Side-chain substitutions in a minibinder against a cell wall-associated hydrolase

The target is a cell wall-associated hydrolase from Gammaproteobacteria.

Target sequence: MQAVGMVVMEKTFKIPKPFIHVKYNPQRIPGVENQVNLNLGANCQVYAYELLRYFGKNPPMYRSSELWRDSQYTAKTKNYKILDLMLYNKTPQSYGAHVGIYVGNGNVLHLSSDIGYPVIQKHEELILQEKYSCFIGAKRVIS

Starting binder sequence: MNEQLISKAEVEALIKFLEENDSGPYSFRVELEQTSDPNIWRATFDISADDFSDLLAEAKAAQ

Every structure and binding outcome here comes from computation, and none has been measured.

The first mutant has aspartate in place of the binder's Glu31, a substitution predicted to disfavor binding. Glu31 sits in the binder's second strand, which pairs with a target strand, and lies against the target's Val8. Aspartate keeps the charge but is one methylene shorter, and only grazes Val7 and Val8. The binder's Arg29 picks up Val8, but its Leu14, Val30 and Leu32 all lose their packing against the target's Met9, which may be the greater cost.

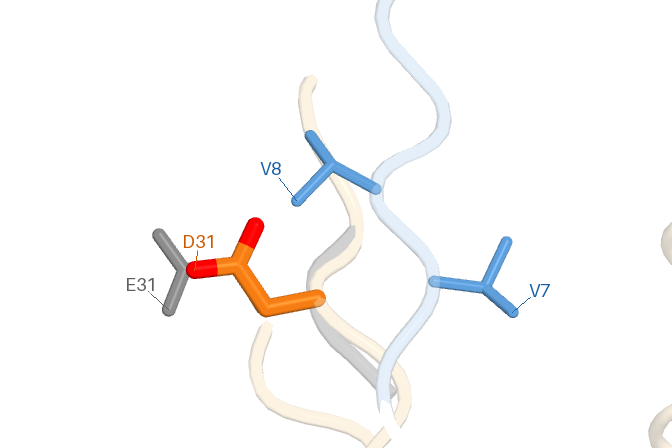
Aspartate (orange) in place of the binder's Glu31 (gray), with the target's Val7 and Val8 in blue. Dashes in these pictures mark polar contacts in a single prediction; the text counts only contacts that most of the models share.

Introducing aspartate in place of Glu33, further along the same strand, lowers the binder's predicted affinity. Glutamate rests on the target's Met6, whereas aspartate only brushes Met6 and Gly5. Again the binder's Arg29 gains the target's Val8 and the same packing around Met9 disappears, suggesting an effect beyond the shortened side chain. The starting design remains the running best.

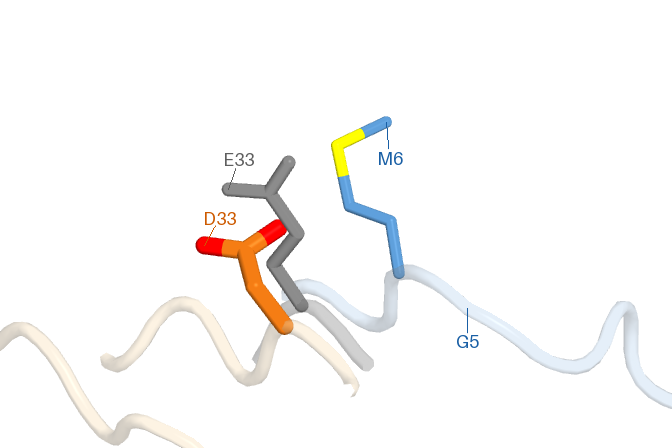
Aspartate in place of the binder's Glu33, beside the target's Gly5 and Met6.

With threonine in place of Val30 and glutamate in place of Leu32, predicted binding heads sharply downward. Both original binder residues make backbone hydrogen bonds to the target strand and cover its Met9, with Leu32 also reaching its Val7. The mutant cannot be placed reliably on the target. Polar groups probably suit this greasy patch poorly, though the pair does not separate the two effects.

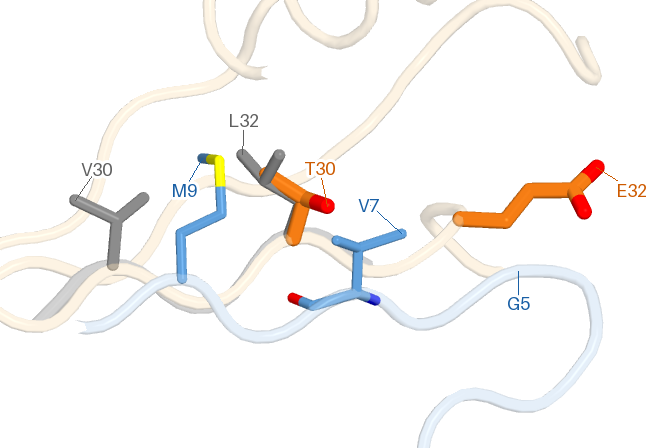
Threonine in place of Val30 and glutamate in place of Leu32, overlaid on the earlier binder pose by the target's Gly5, Val7 and Met9.

The mutant with alanine in place of Val30 is expected to bind more strongly than the running best. Alanine keeps the backbone hydrogen bond to the target's Met9 but gives up valine's packing on it, and Ile15 in the binder's first helix now reaches that methionine. Plausibly the smaller side chain lets Met9 settle against the helix. The binder's Tyr26 and Glu31 loosen from the target's Lys11 and Val8, respectively. Ala30 is carried forward.

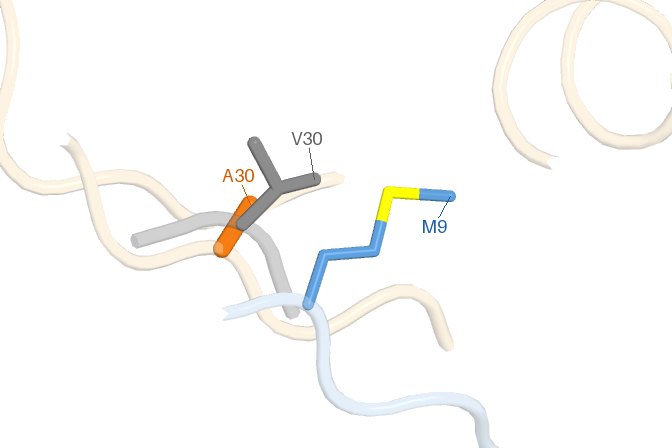
Alanine in place of the binder's Val30, next to the target's Met9.

On this new background, aspartate in place of Glu31 leaves the modelled binder sticking about as tightly as before. Glu31 now only skims the target's Met6, Val7 and Val8, so shortening it presumably has little left to cost. Aspartate still skims the two valines, while the binder's Arg29 stops packing against the target's Glu10. The running best keeps glutamate.

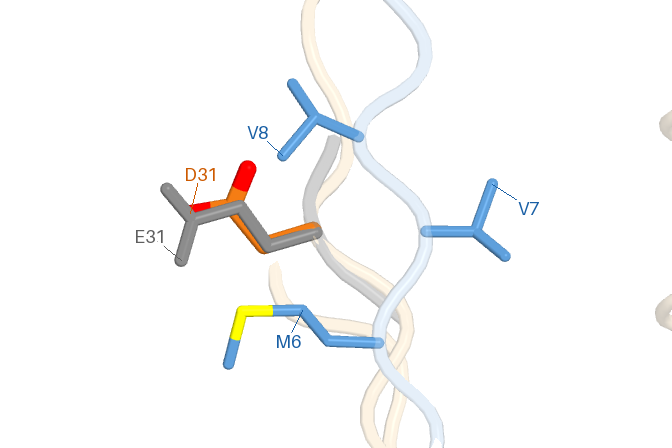
Aspartate in place of the binder's Glu31, near the target's Met6, Val7 and Val8.

In the mutant with alanine in place of Ser27 and asparagine in place of Asp51, the computed interaction is strengthened. Ser27, in the loop before the binder's second strand, makes only glancing contacts, whereas alanine settles against the target's Thr12. In the binder's second helix, asparagine still leans on the target's Lys81, but trades the salt bridge for a hydrogen bond to the backbone of neighboring Tyr80. An amide can donate such a bond, which a carboxylate cannot. Either substitution could account for the gain, and both join the running best.

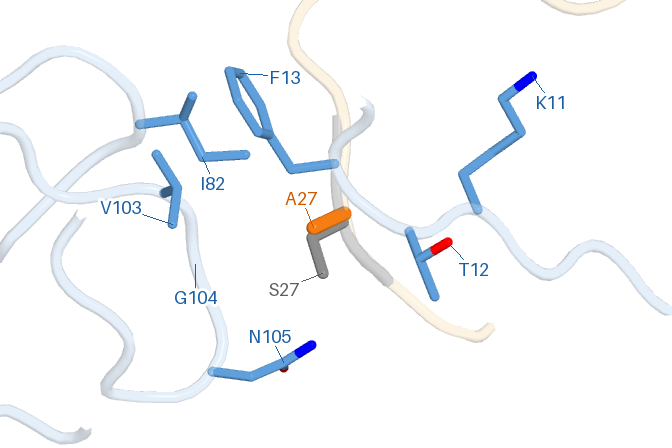
Alanine in place of the binder's Ser27, among target residues including Lys11, Thr12, Phe13 and Asn105.

Leucine in place of Asp22 with phenylalanine in place of Tyr26, both in that binder loop, is predicted to disfavor binding strongly. Asp22 forms salt bridges with the target's Lys11 and Lys14, plus a backbone hydrogen bond to Lys11, and leucine holds no lasting contact. Phenylalanine, like tyrosine, touches the target only lightly. Despite some new packing elsewhere, the binder's Leu14 and Leu18 leave the target's Met9, and its Ile15 leaves the target's Val7. Lost charge pairing is a likely cause, though it is not isolated.

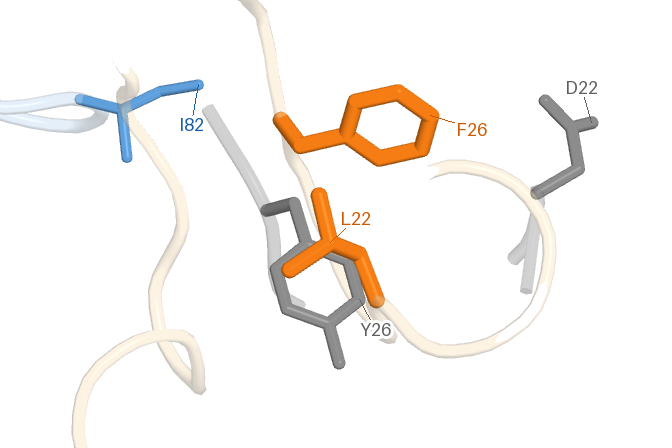
Leucine in place of Asp22 and phenylalanine in place of Tyr26, with the old binder overlaid on the new pose near the target's Ile82.

Introducing leucine in place of Ala30 and phenylalanine in place of Trp41 decreases the binder's computed affinity. Leucine keeps the backbone bond and adds packing against the target's Met9, but the binder's Leu14 loses that methionine, perhaps through crowding. Trp41, on the binder's third strand, covers the target's Gly5 and Val7, and the smaller ring holds neither. The binder's Ile15 and Arg29 also lose packing, on the target's Val7 and Glu10. Either substitution could be responsible, and neither is kept.

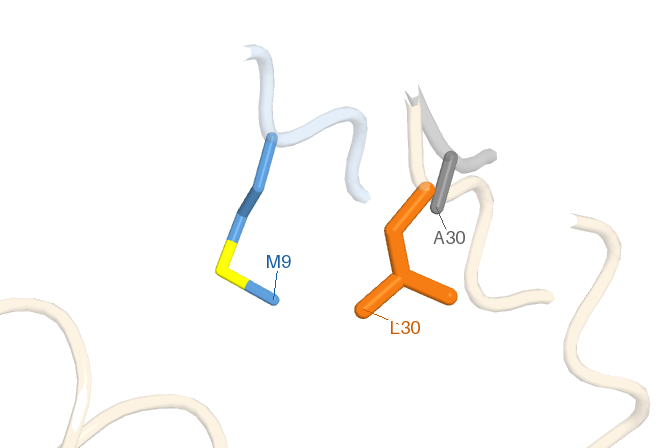
Leucine in place of the binder's Ala30, beside the target's Met9.

For glutamate in place of Leu32 alone, the direction of predicted binding is steeply downward. The binder's leucine lies across the target's Val7 and Met9, and with glutamate no dependable complex emerges. Burying a carboxylate against these nonpolar side chains would mean shedding water with no compensating charge. This substitution could by itself explain the earlier result with Thr30, so threonine's effect stays unknown.

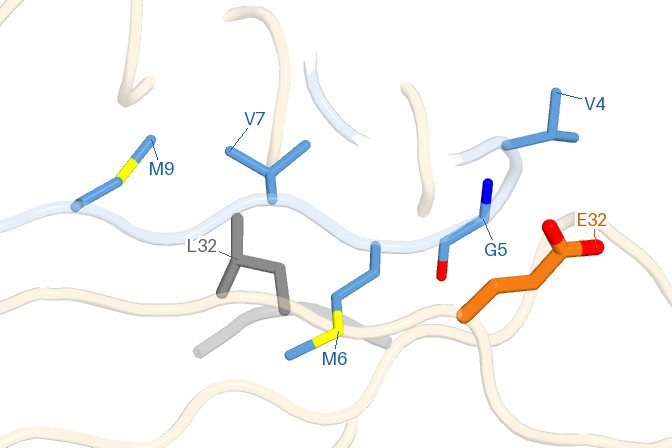
Glutamate in place of the binder's Leu32, overlaid on the earlier pose by target residues including Gly5, Val7 and Met9.

The mutant with valine in place of Pro25 and phenylalanine in place of Trp41 is expected to bind far more weakly than the running best. The binder's Pro25 nestles among the target's Phe13, Phe55 and Leu83, of which valine retains only Phe55. At binder position 41, phenylalanine merely grazes the target's Gly5. The binder's Ala27 gains Phe13, while its Ile15 again loses the target's Val7. Thinner packing at both ends of the paired strand probably explains the drop.

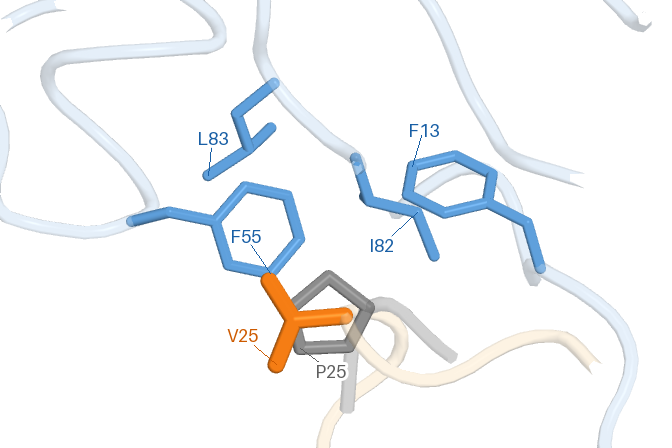
Valine in place of the binder's Pro25, with the target's Phe13, Phe55, Ile82 and Leu83.

Put simply, lysine in place of Gly24 is predicted to make the binder stick less tightly. This loop glycine just brushes the target's Phe55, and lysine finds no stable partner. The binder's Pro25 and Tyr26 gain packing on the target's Ile82 and Lys11, but its Asn51 loses the hydrogen bond to the target's Tyr80. Glycine may permit a turn that lysine strains, although the contacts do not establish that. Gly24 stays.

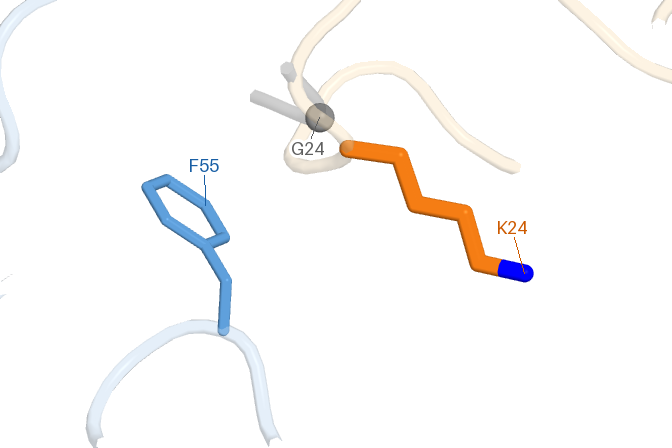
Lysine in place of the binder's Gly24, near the target's Phe55.

In the mutant with leucine in place of Gln34, the modelled interaction is essentially preserved. Both residues, at the far end of the binder's second strand, rest against the target's Gly5 and hydrogen-bond to it backbone to backbone. The side-chain amide therefore seems dispensable, but with nothing gained the running best keeps glutamine.

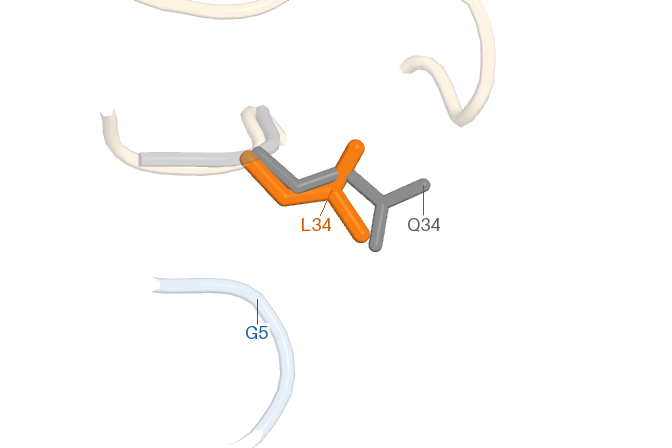
Leucine in place of the binder's Gln34, beside the target's Gly5.

Alanine in place of Pro25 together with leucine in place of Tyr26 is computed to disfavor binding heavily. In the running best, the proline fills the target's Phe13, Phe55 and Leu83 cluster while the tyrosine makes only light contacts. The mutant has no trustworthy placement to compare. Losing proline's packing and rigidity is a reasonable explanation, but the aromatic ring may also help shape the binder's loop.

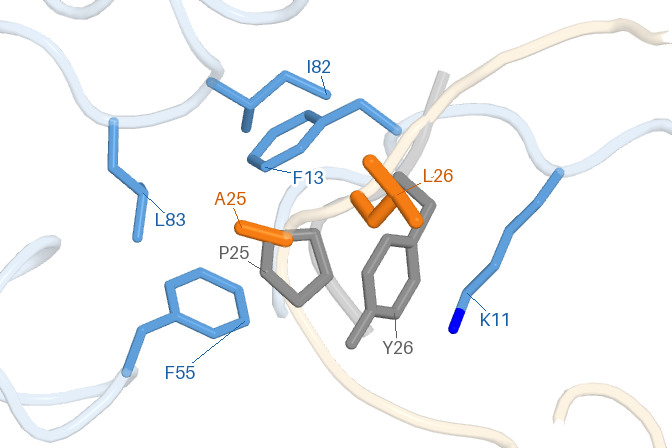
Alanine in place of Pro25 and leucine in place of Tyr26 in the binder, with the target's Lys11, Phe13, Phe55, Ile82 and Leu83.

Introducing arginine in place of Glu31 leaves the binder's predicted affinity about unchanged. The longer side chain lies against the target's Met6, which glutamate only skims, and the binder's Phe28 gains the target's Met9. Charge appears to matter little here, and added contacts need not bring a benefit. The substitution is not carried forward.

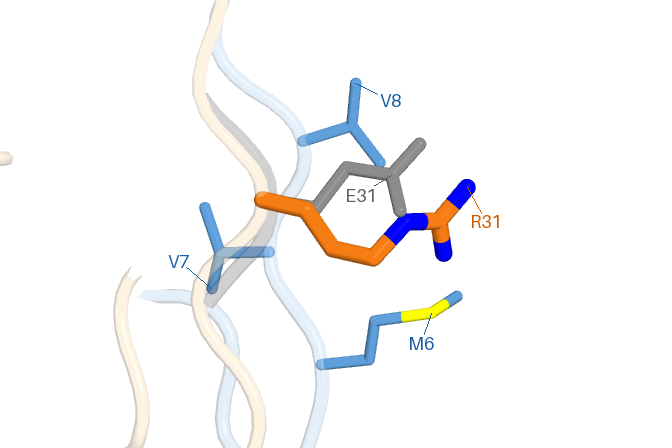
Arginine in place of the binder's Glu31, alongside the target's Met6, Val7 and Val8.

With tryptophan in place of Asp22 and tyrosine in place of Trp41, predicted binding moves far downward. The new tryptophan leans on the target's Lys14 but cannot replace the salt bridges, and tyrosine has no steady hold on the target's Gly5 or Val7. Some packing appears elsewhere, but the binder's Ile15 and Leu18 lose the target's Val7 and Met9, and its Arg29 loses the salt bridge to the target's Glu10. Both substitutions may contribute, and neither is kept.

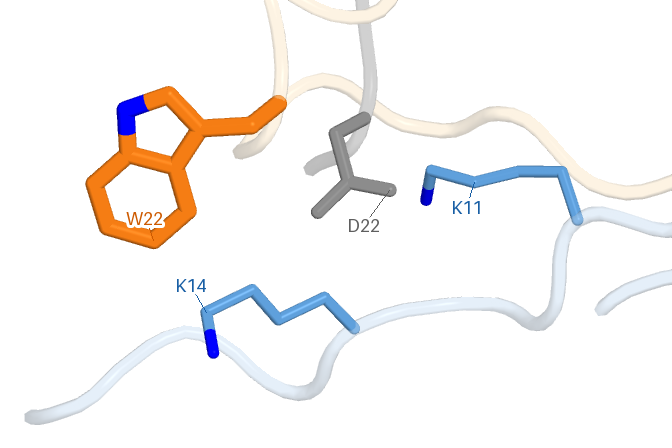
Tryptophan in place of the binder's Asp22, with the target's Lys11 and Lys14.

The mutant with lysine in place of Leu18 and valine in place of Gln34 is expected to bind much more weakly than the running best. Leu18, in the binder's first helix, helps enclose the target's Met9, and Gln34 pairs with the target's Gly5. No reliable bound arrangement is found for the mutant. Since position 34 accepts leucine, a charge beside Met9 is the likelier cause, though valine is not tested alone.

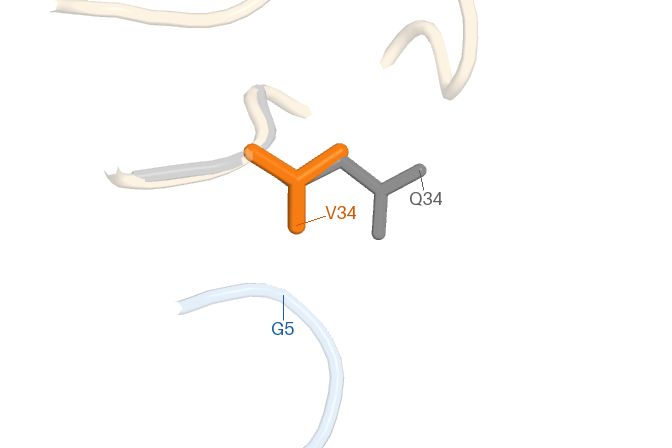
Valine in place of the binder's Gln34, overlaid on the earlier pose next to the target's Gly5.

The best design overall has alanine in place of Ser27, alanine in place of Val30 and asparagine in place of Asp51. It is predicted to bind better than the start, with a confidently modelled interface.

Final binder sequence: MNEQLISKAEVEALIKFLEENDSGPYAFRAELEQTSDPNIWRATFDISADNFSDLLAEAKAAQ

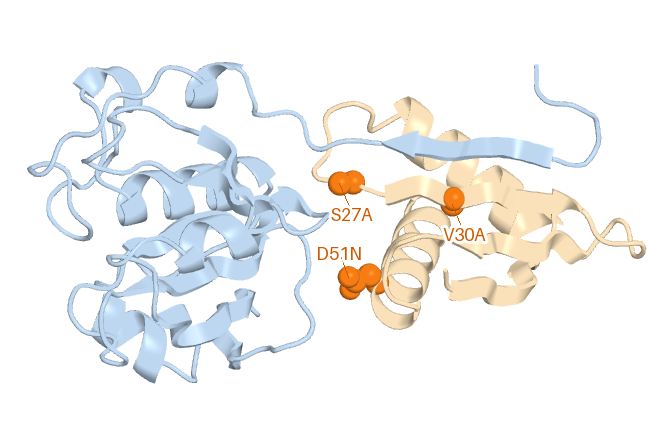
The whole final complex, with the target pale blue, the binder pale orange and the side chains that differ from the start as orange spheres.

The predictions favor a binder strand whose positions 28, 30, 32 and 34 pair through the backbone with the target's Lys11, Met9, Val7 and Gly5. Around the target's Val7 and Met9 they favor a nonpolar cover from the binder's Leu14, Ile15, Leu18 and Leu32, with a small alanine at 30 and the broad ring of Trp41 alongside. In the binder's loop, they favor an acid at 22 facing the target's Lys11 and Lys14, glycine at 24, and proline at 25 against the target's Phe13, Phe55 and Leu83. The binder's Ala27 and Asn51 are favored as a pair, and its Arg29 and Asp54 supply salt bridges to the target's Glu10 and Lys81.

On this background, binder position 31 tolerates either charge and position 34 accepts leucine. The clearest things to avoid are glutamate at 32 and lysine at 24, along with aspartate at 31 or 33 where glutamate is packing on the target. The predictions also argue against a charge at 18 and against replacing the binder's Asp22, Pro25 or Trp41, although that evidence comes only from double mutants.